# A nanobody against the DUF551 domain-containing protein of Hafniaceae

A phenylalanine on a loop of the target, a DUF551 domain-containing protein from Hafniaceae, is the most distinctive residue of this site. The starting nanobody surrounds its ring with side chains from the framework, CDR2 and CDR3.

Target sequence: MEIVMTSREGWIKCSERMPEVDGGYLCWDGRYVSTYLFLFGSWQANRLLAQIITHWQPLPEPPTGEQ

Starting nanobody: EVQLLESGGGLVQAGDSLRLSCAASGRTLSNYAVGWFRQAPGKEREFVAAILWSTGDTYYADSVKGRFTISRDNAKNTVYLQMNSLKPEDTAIYYCAAARLAFSRGDDYRKKELYWGQGTQVTVSS

Co-folded model of the target and the binder:
Amino acid sequence: MEIVMTSREGWIKCSERMPEVDGGYLCWDGRYVSTYLFLFGSWQANRLLAQIITHWQPLPEPPTGEQ
Amino acid sequence: EVQLLESGGGLVQAGDSLRLSCAASGRTLSNYAVGWFRQAPGKEREFVAAILWSTGDTYYADSVKGRFTISRDNAKNTVYLQMNSLKPEDTAIYYCAAARLAFSRGDDYRKKELYWGQGTQVTVSS
Repeated sequence: MEIVMTSREGWIKCSERMPEVDGGYLCWDGRYVSTYLFLFGSWQANRLLAQIITHWQPLPEPPTGEQ
Repeated sequence: EVQLLESGGGLVQAGDSLRLSCAASGRTLSNYAVGWFRQAPGKEREFVAAILWSTGDTYYADSVKGRFTISRDNAKNTVYLQMNSLKPEDTAIYYCAAARLAFSRGDDYRKKELYWGQGTQVTVSS
């Protein structure tokens, strides 16, 4: 039996897989959690930050009642 | 169901300028990034430039920064690539691409939507 597992707290390691859909993501660079665009196979950040992003996840749903 | 039609390719001399166009049809591009890729003989397709339709933010490969400019005309649903100071190494088939962007506002991060044009040849002679 296999249970589909997600990373703890929803984080996905870049070393395991990268986003398959272009868009905005929450990213971890070892010091900051920030939002970056993943576009055409790469993070849209300065060259140094793009090299040290290690984890990502989809952006959360907006707060309830906002539209 | 975005259809992309490139135009503006041709044969030019090193140092010349050329403008490519990519006309989109089928749907509005408000949630898309539109960009250009190129493929030279014997090489993998490589990213050149992209623009986010809604914000106008632009992104460039290092090899073309300062020489190429991407822009859009919202009324014509068209993206342009202005190529200045062309070099023989810019010789390639240039492809237009459109990718739907996913964001937190109910977007489907699992639905990849990527469309390609047929390409337009750019040849730069020395």

The structures and binding effects described here come from computation rather than measurement, and are at best reasonable guesses. Residues are numbered sequentially along each chain, not by an antibody scheme.

That phenylalanine, target F40, lies among binder F37, F47, A50, A97 and A99. CDR2 covers target L37 and L39, while CDR3 meets target D22 to Y25, P58 and L59. Each variant is made from the running best, initially the starting nanobody, and every change is to the binder.

## CDR3 along the target backbone

Probably, A99W, R100G and S104H together leave the nanobody binding the target less tightly. Beforehand, A99 rests against target F40, R100 grazes target V21 and D22, and S104 lies on target L59. The variant cannot be placed reliably, so its contacts are unknown. Tryptophan may crowd F40 and glycine may loosen the loop, but no single change can be blamed, and none is kept.

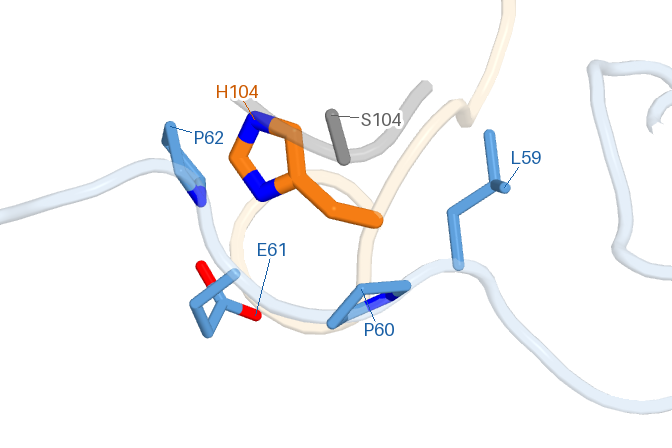
S104H beside target L59, P60, E61 and P62, with the old side chain in gray, the new one in orange and target residues in blue. In every panel, a dashed line is a polar contact in that particular model; the description keeps to bonds found in a majority of the models.

The A102P, G106S and L114N variant's predicted grip on the target is far looser than before. G106 and L114 only brush target E61 and F40, respectively, whereas the backbone of A102 hydrogen-bonds to that of target D22 and G24. No dependable complex emerges for the variant. Proline, which has no amide hydrogen to donate, is the natural suspect, although this combination does not isolate it. The starting design stands.

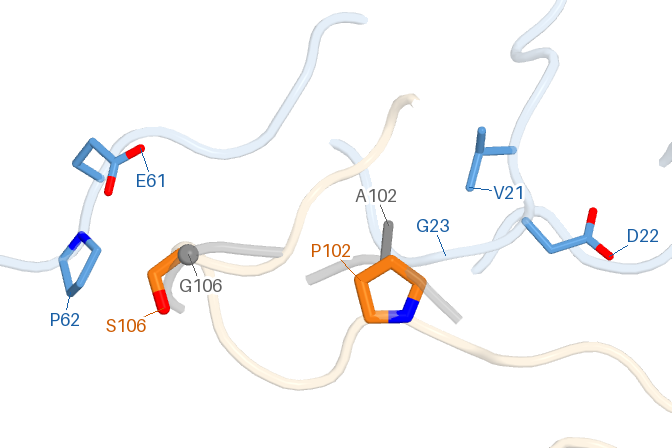
A102P and G106S with target V21, D22, G23, E61 and P62.

## CDR2 and the acidic rim

It is through L52P that the binder is next modified, and its predicted affinity rises. In CDR2, L52 sits against target L37, while its proline replacement makes only glancing contact with target L37 and L39. The contacts therefore do not explain the gain, though proline may steady a useful loop shape. L52P enters the running best.

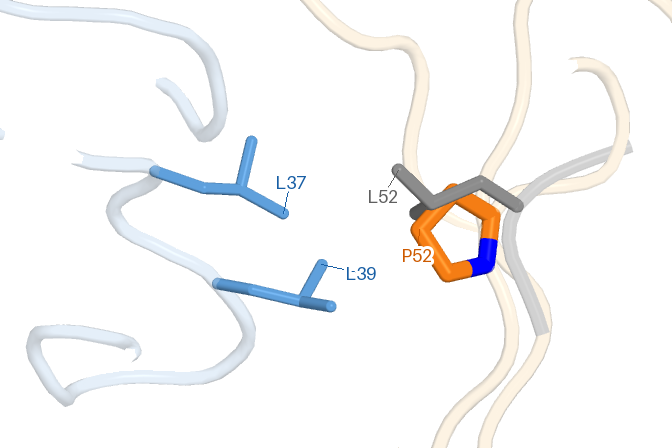
L52P beside target L37 and L39.

With R105Y, R110D and K111E in place in CDR3, modelled binding is weaker than for the running best. Tyrosine leans on target E61, which arginine hardly reached, and positions 110 and 111 remain at the fringe of target V21. However, the binder shifts, and its A99 loses contact with target D22. Removing three positive charges and adding two negative ones plausibly suits this acidic surface poorly. The changes are dropped.

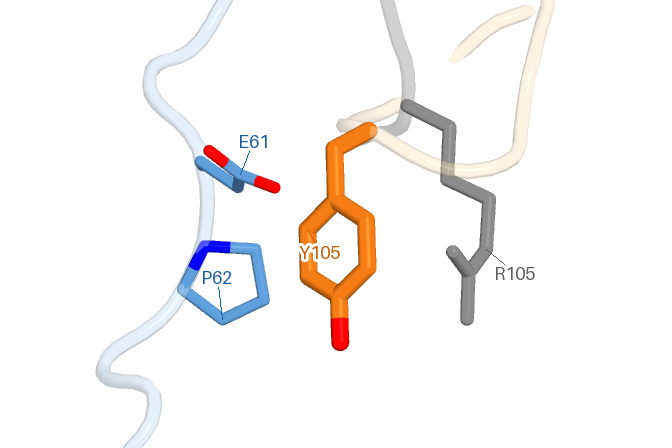
R105Y beside target E61 and P62.

R105P alone is predicted to leave the nanobody binding more tightly. Where arginine only skims target E61, proline settles against both P60 and E61 of the target. A compact ring that restrains CDR3 seems more useful here than a long, flexible cation, even beside a glutamate. The running best now carries L52P and R105P.

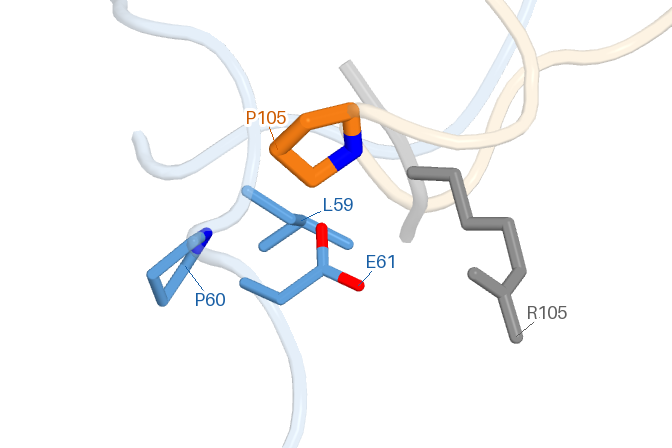
R105P with target L59, P60 and E61.

## The pocket around target F40

The A99T variant's computed grip on the target is much looser than before. Threonine keeps alanine's contact with target F40 and also touches and hydrogen-bonds to target D22. Elsewhere, binder Y109 loses its hydrogen bonds to the backbone of target G24 and L59, along with its packing against G24. The local gain appears to be outweighed by this disturbance further along CDR3, and the variant is set aside.

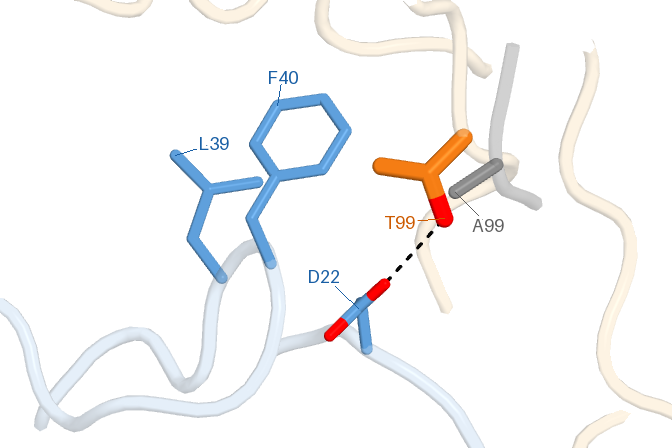
A99T among target D22, L39 and F40.

When the binder is modified through V34I, P52L and A99T, its expected affinity falls. In CDR1, I34 is as marginal to target F40 as valine was. The restored L52 lies more fully on target L37 and L39, and T99 again bonds to target D22. Binder F103, P105 and L114 gain contacts with target G23, P62 and F40, respectively, but Y109 loses its packing against target G24 and its bond to target L59.

The setback is smaller than with A99T alone, perhaps because Y109 keeps its bond to G24. Still, broader contact does not deliver a better design, and the running best is unchanged.

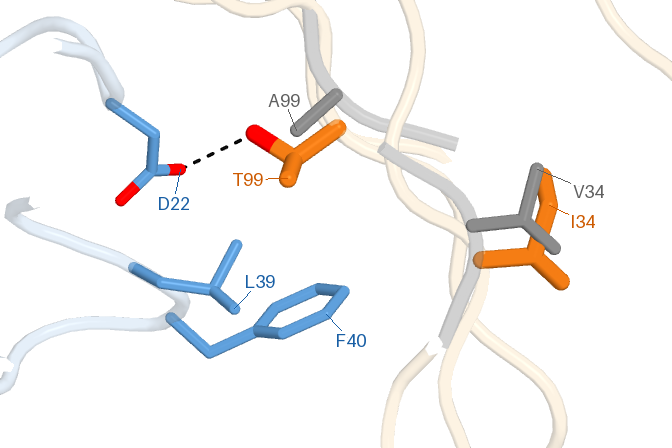
A99T and V34I with target D22, L39 and F40.

With A97Y in place, predicted binding is far weaker than for the running best. A97, at the base of CDR3, presents its methyl group to target F40, and the tyrosine variant has no trustworthy bound arrangement. The likely reason is that the added ring takes up space the target's own ring needs. Alanine stays.

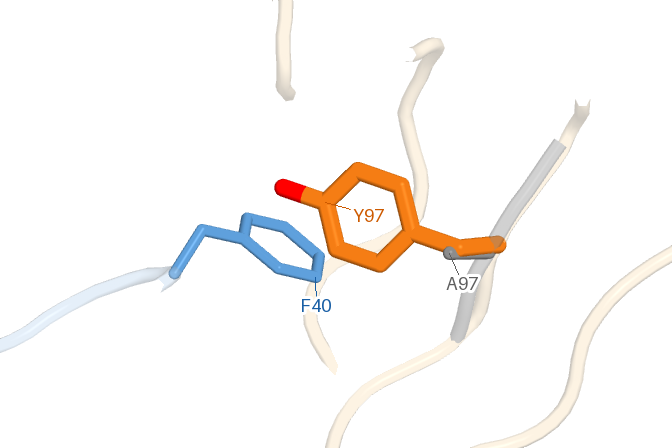
A97Y near target F40, with the variant laid onto the earlier design's pose.

A33Y, A50L and P105Y are together expected to leave the nanobody binding much less tightly. In the running best, A33 lightly touches target L39 and F40, A50 lines the F40 pocket, and P105 meets target P60 and E61. Where the enlarged side chains would sit is uncertain, since the variant finds no convincing position. Crowding of the pocket, loss of the proline or both could be responsible, and all three changes are discarded.

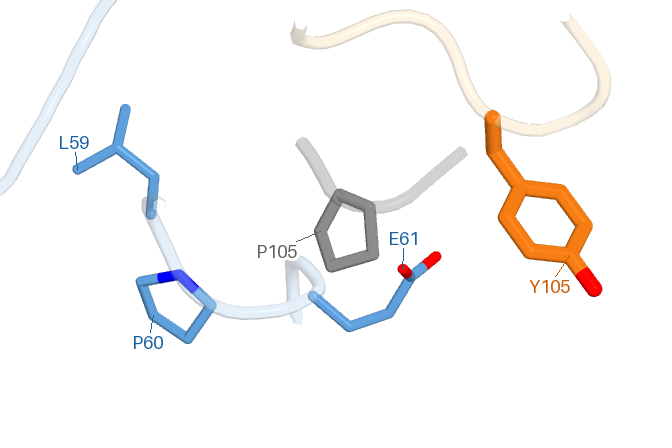
P105Y near target L59, P60 and E61, superimposed on the earlier design's pose.

## The target's glycine pair and flanking surfaces

The R100T, A102L and F103W variant's modelled grip is far looser than before. R100 is peripheral to target V21 and D22, but A102 pairs with the target backbone and F103 covers target G24 and L37. The new contacts cannot be assigned with confidence. Target G23 and G24 lack side chains and let CDR3 approach closely, so extra bulk at 102 or 103 may hold the backbones apart. These changes are not retained.

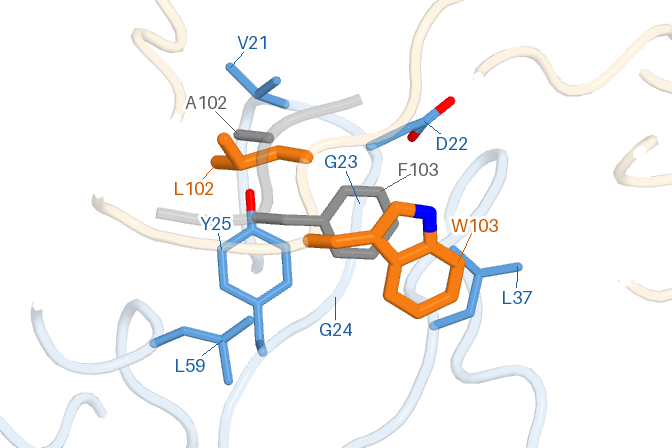
A102L and F103W with target V21 to Y25, L37 and L59.

It is through P105S that the binder is next altered, and its predicted affinity falls. Serine preserves the contacts with target P60 and E61, adds a main-chain hydrogen bond with target L59, and bonds to the backbone of E61. These contacts do not account for the loss. Proline's rigidity may be worth more than polar bonds that must compete with water, and P105 remains.

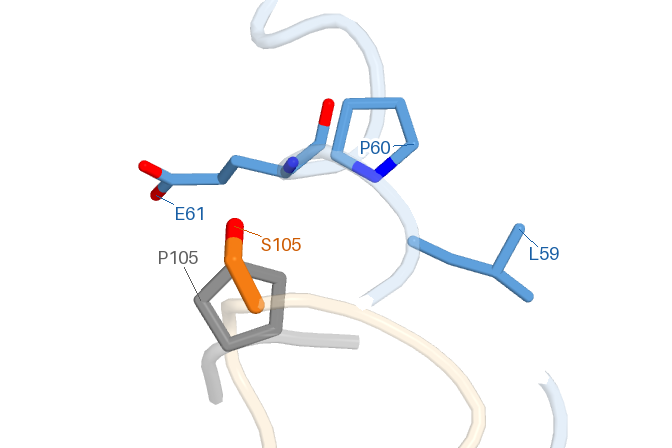
P105S beside target L59, P60 and E61.

With Y59R in place in CDR2, computed binding is much weaker than for the running best. Binder Y59 spreads across target L37, L39 and Q44, whereas the arginine variant yields no reliable complex. An aromatic face presumably covers these leucines better than a charged group can, despite the target's overall acidity. Tyrosine is kept.

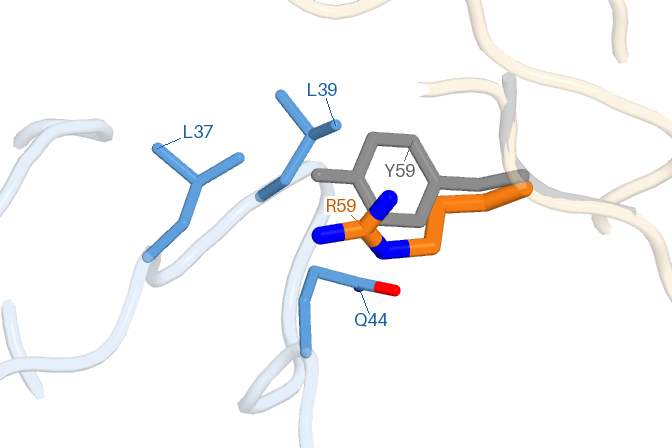
Y59R near target L37, L39 and Q44, overlaid on the earlier design's pose.

A33G, P52G and A99L are predicted to leave the nanobody binding far less tightly. A33 lies at the edge of target L39 and F40, P52 at the edge of target L37 and L39, and A99 directly against F40. The variant's placement is unresolved. The glycines may make CDR1 and CDR2 too mobile, and leucine may overfill the pocket, but these effects cannot be separated. None of the changes is carried forward.

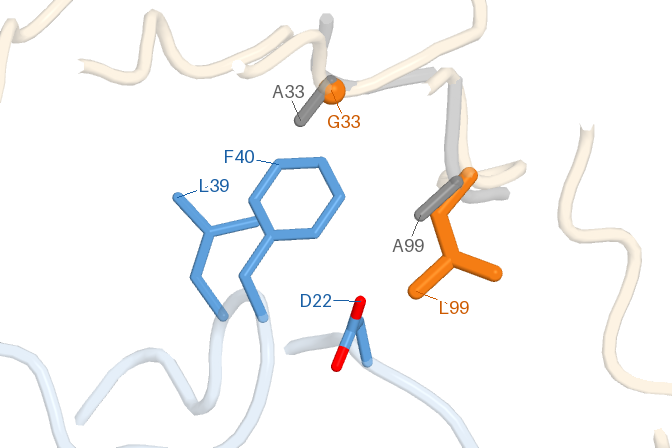
A99L and A33G near target D22, L39 and F40, laid onto the earlier design's pose.

## The surroundings of target D22

The L101F variant's expected grip on the target is much looser than before. L101 fits against target D22 and G23, immediately beside the backbone pairing made by binder A102. With phenylalanine, no credible binding position is found. Both side chains are hydrophobic, which suggests that the larger, flatter shape is the problem. Leucine is retained.

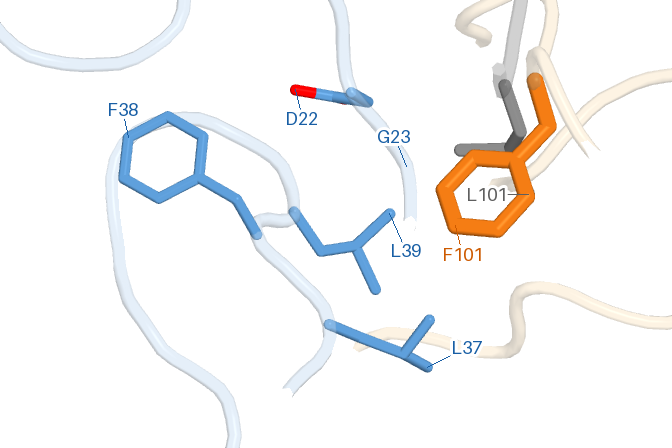
L101F with target D22, G23, L37, F38 and L39.

When the binder is modified through V34I, A99T and G106S, its predicted affinity rises. I34 stays on the margin of target F40, while T99 keeps its F40 contact and touches and hydrogen-bonds to target D22. Position 106, formerly just within reach of target E61, now hydrogen-bonds to it through the binder's backbone. Binder F103 gains contact with target G23, and Y109 keeps its bonds to target G24 and L59.

Threonine at 99 thus seems acceptable when Y109 stays anchored. This variant differs from the earlier one containing V34I and A99T in having both P52 and S106, so no one change earns the credit. All three changes join the running best.

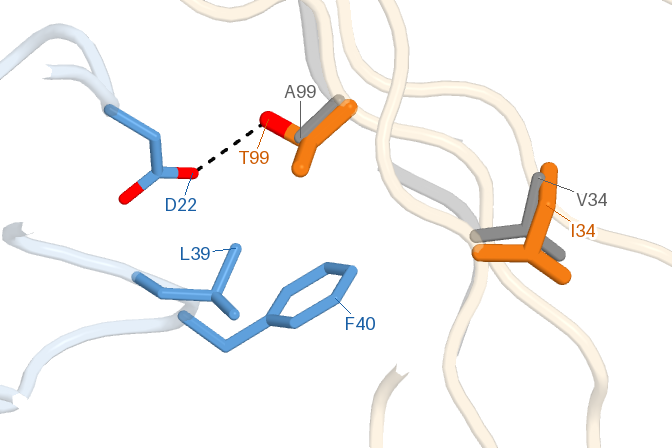
A99T and V34I beside target D22, L39 and F40.

With A102P in place on its own, modelled binding is far weaker than for the running best. Alanine's backbone bonds to target D22 and G24, and the proline variant cannot be positioned with any assurance. This supports the earlier suspicion: proline probably removes a needed donor or distorts the paired backbone. The change is rejected.

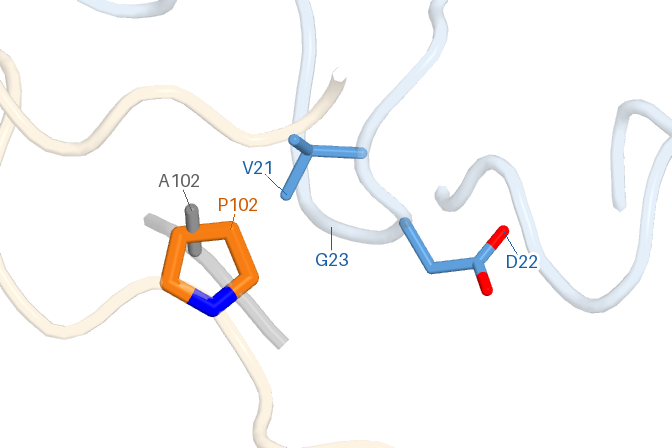
A102P near target V21, D22 and G23, superimposed on the earlier design's pose.

## The interface as a whole

The best design overall carries V34I, L52P, A99T, R105P and G106S. It is predicted to bind far better than the starting nanobody, and its interface is modelled with moderate confidence.

Final nanobody: EVQLLESGGGLVQAGDSLRLSCAASGRTLSNYAIGWFRQAPGKEREFVAAIPWSTGDTYYADSVKGRFTISRDNAKNTVYLQMNSLKPEDTAIYYCAATRLAFSPSDDYRKKELYWGQGTQVTVSS

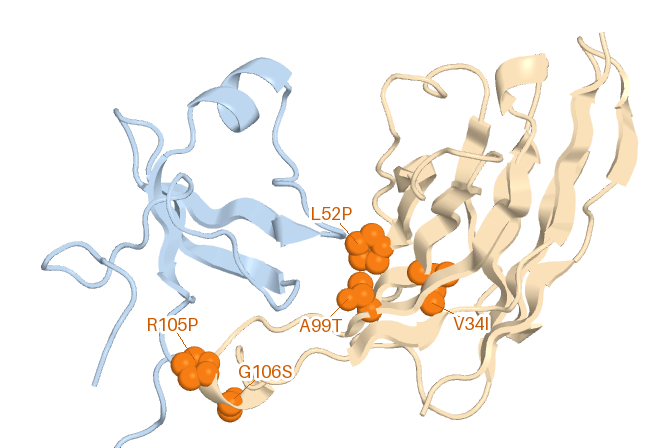
The whole final complex, with the target in pale blue, the binder in pale orange and side chains that differ from the start as orange spheres.

The predictions favor a binder that leaves room for target F40, with aromatic walls at F37 and F47 and small residues at 50, 97 and 99. Threonine at 99 can reach target D22, but is favored only in the company of I34, P52 and S106. The neighboring target leucines, L37 and L39, suit aromatic cover from binder Y59, helped at L37 by F103.

Along target D22 to G24, the preference is for a close fit: leucine at 101, alanine with its free backbone amide at 102, and a Y109 that bridges the backbone of target G24 and L59. Proline is favored at 52 and 105, where it may hold the loops in shape.

The predictions argue against proline at 102, aromatic rings at 97 or 101, and arginine at 59. Less directly, they also disfavor bulk elsewhere around the pocket and added negative charge in CDR3. A new hydrogen bond appears to be a poor trade when it costs the proline at 105 or the anchoring of Y109.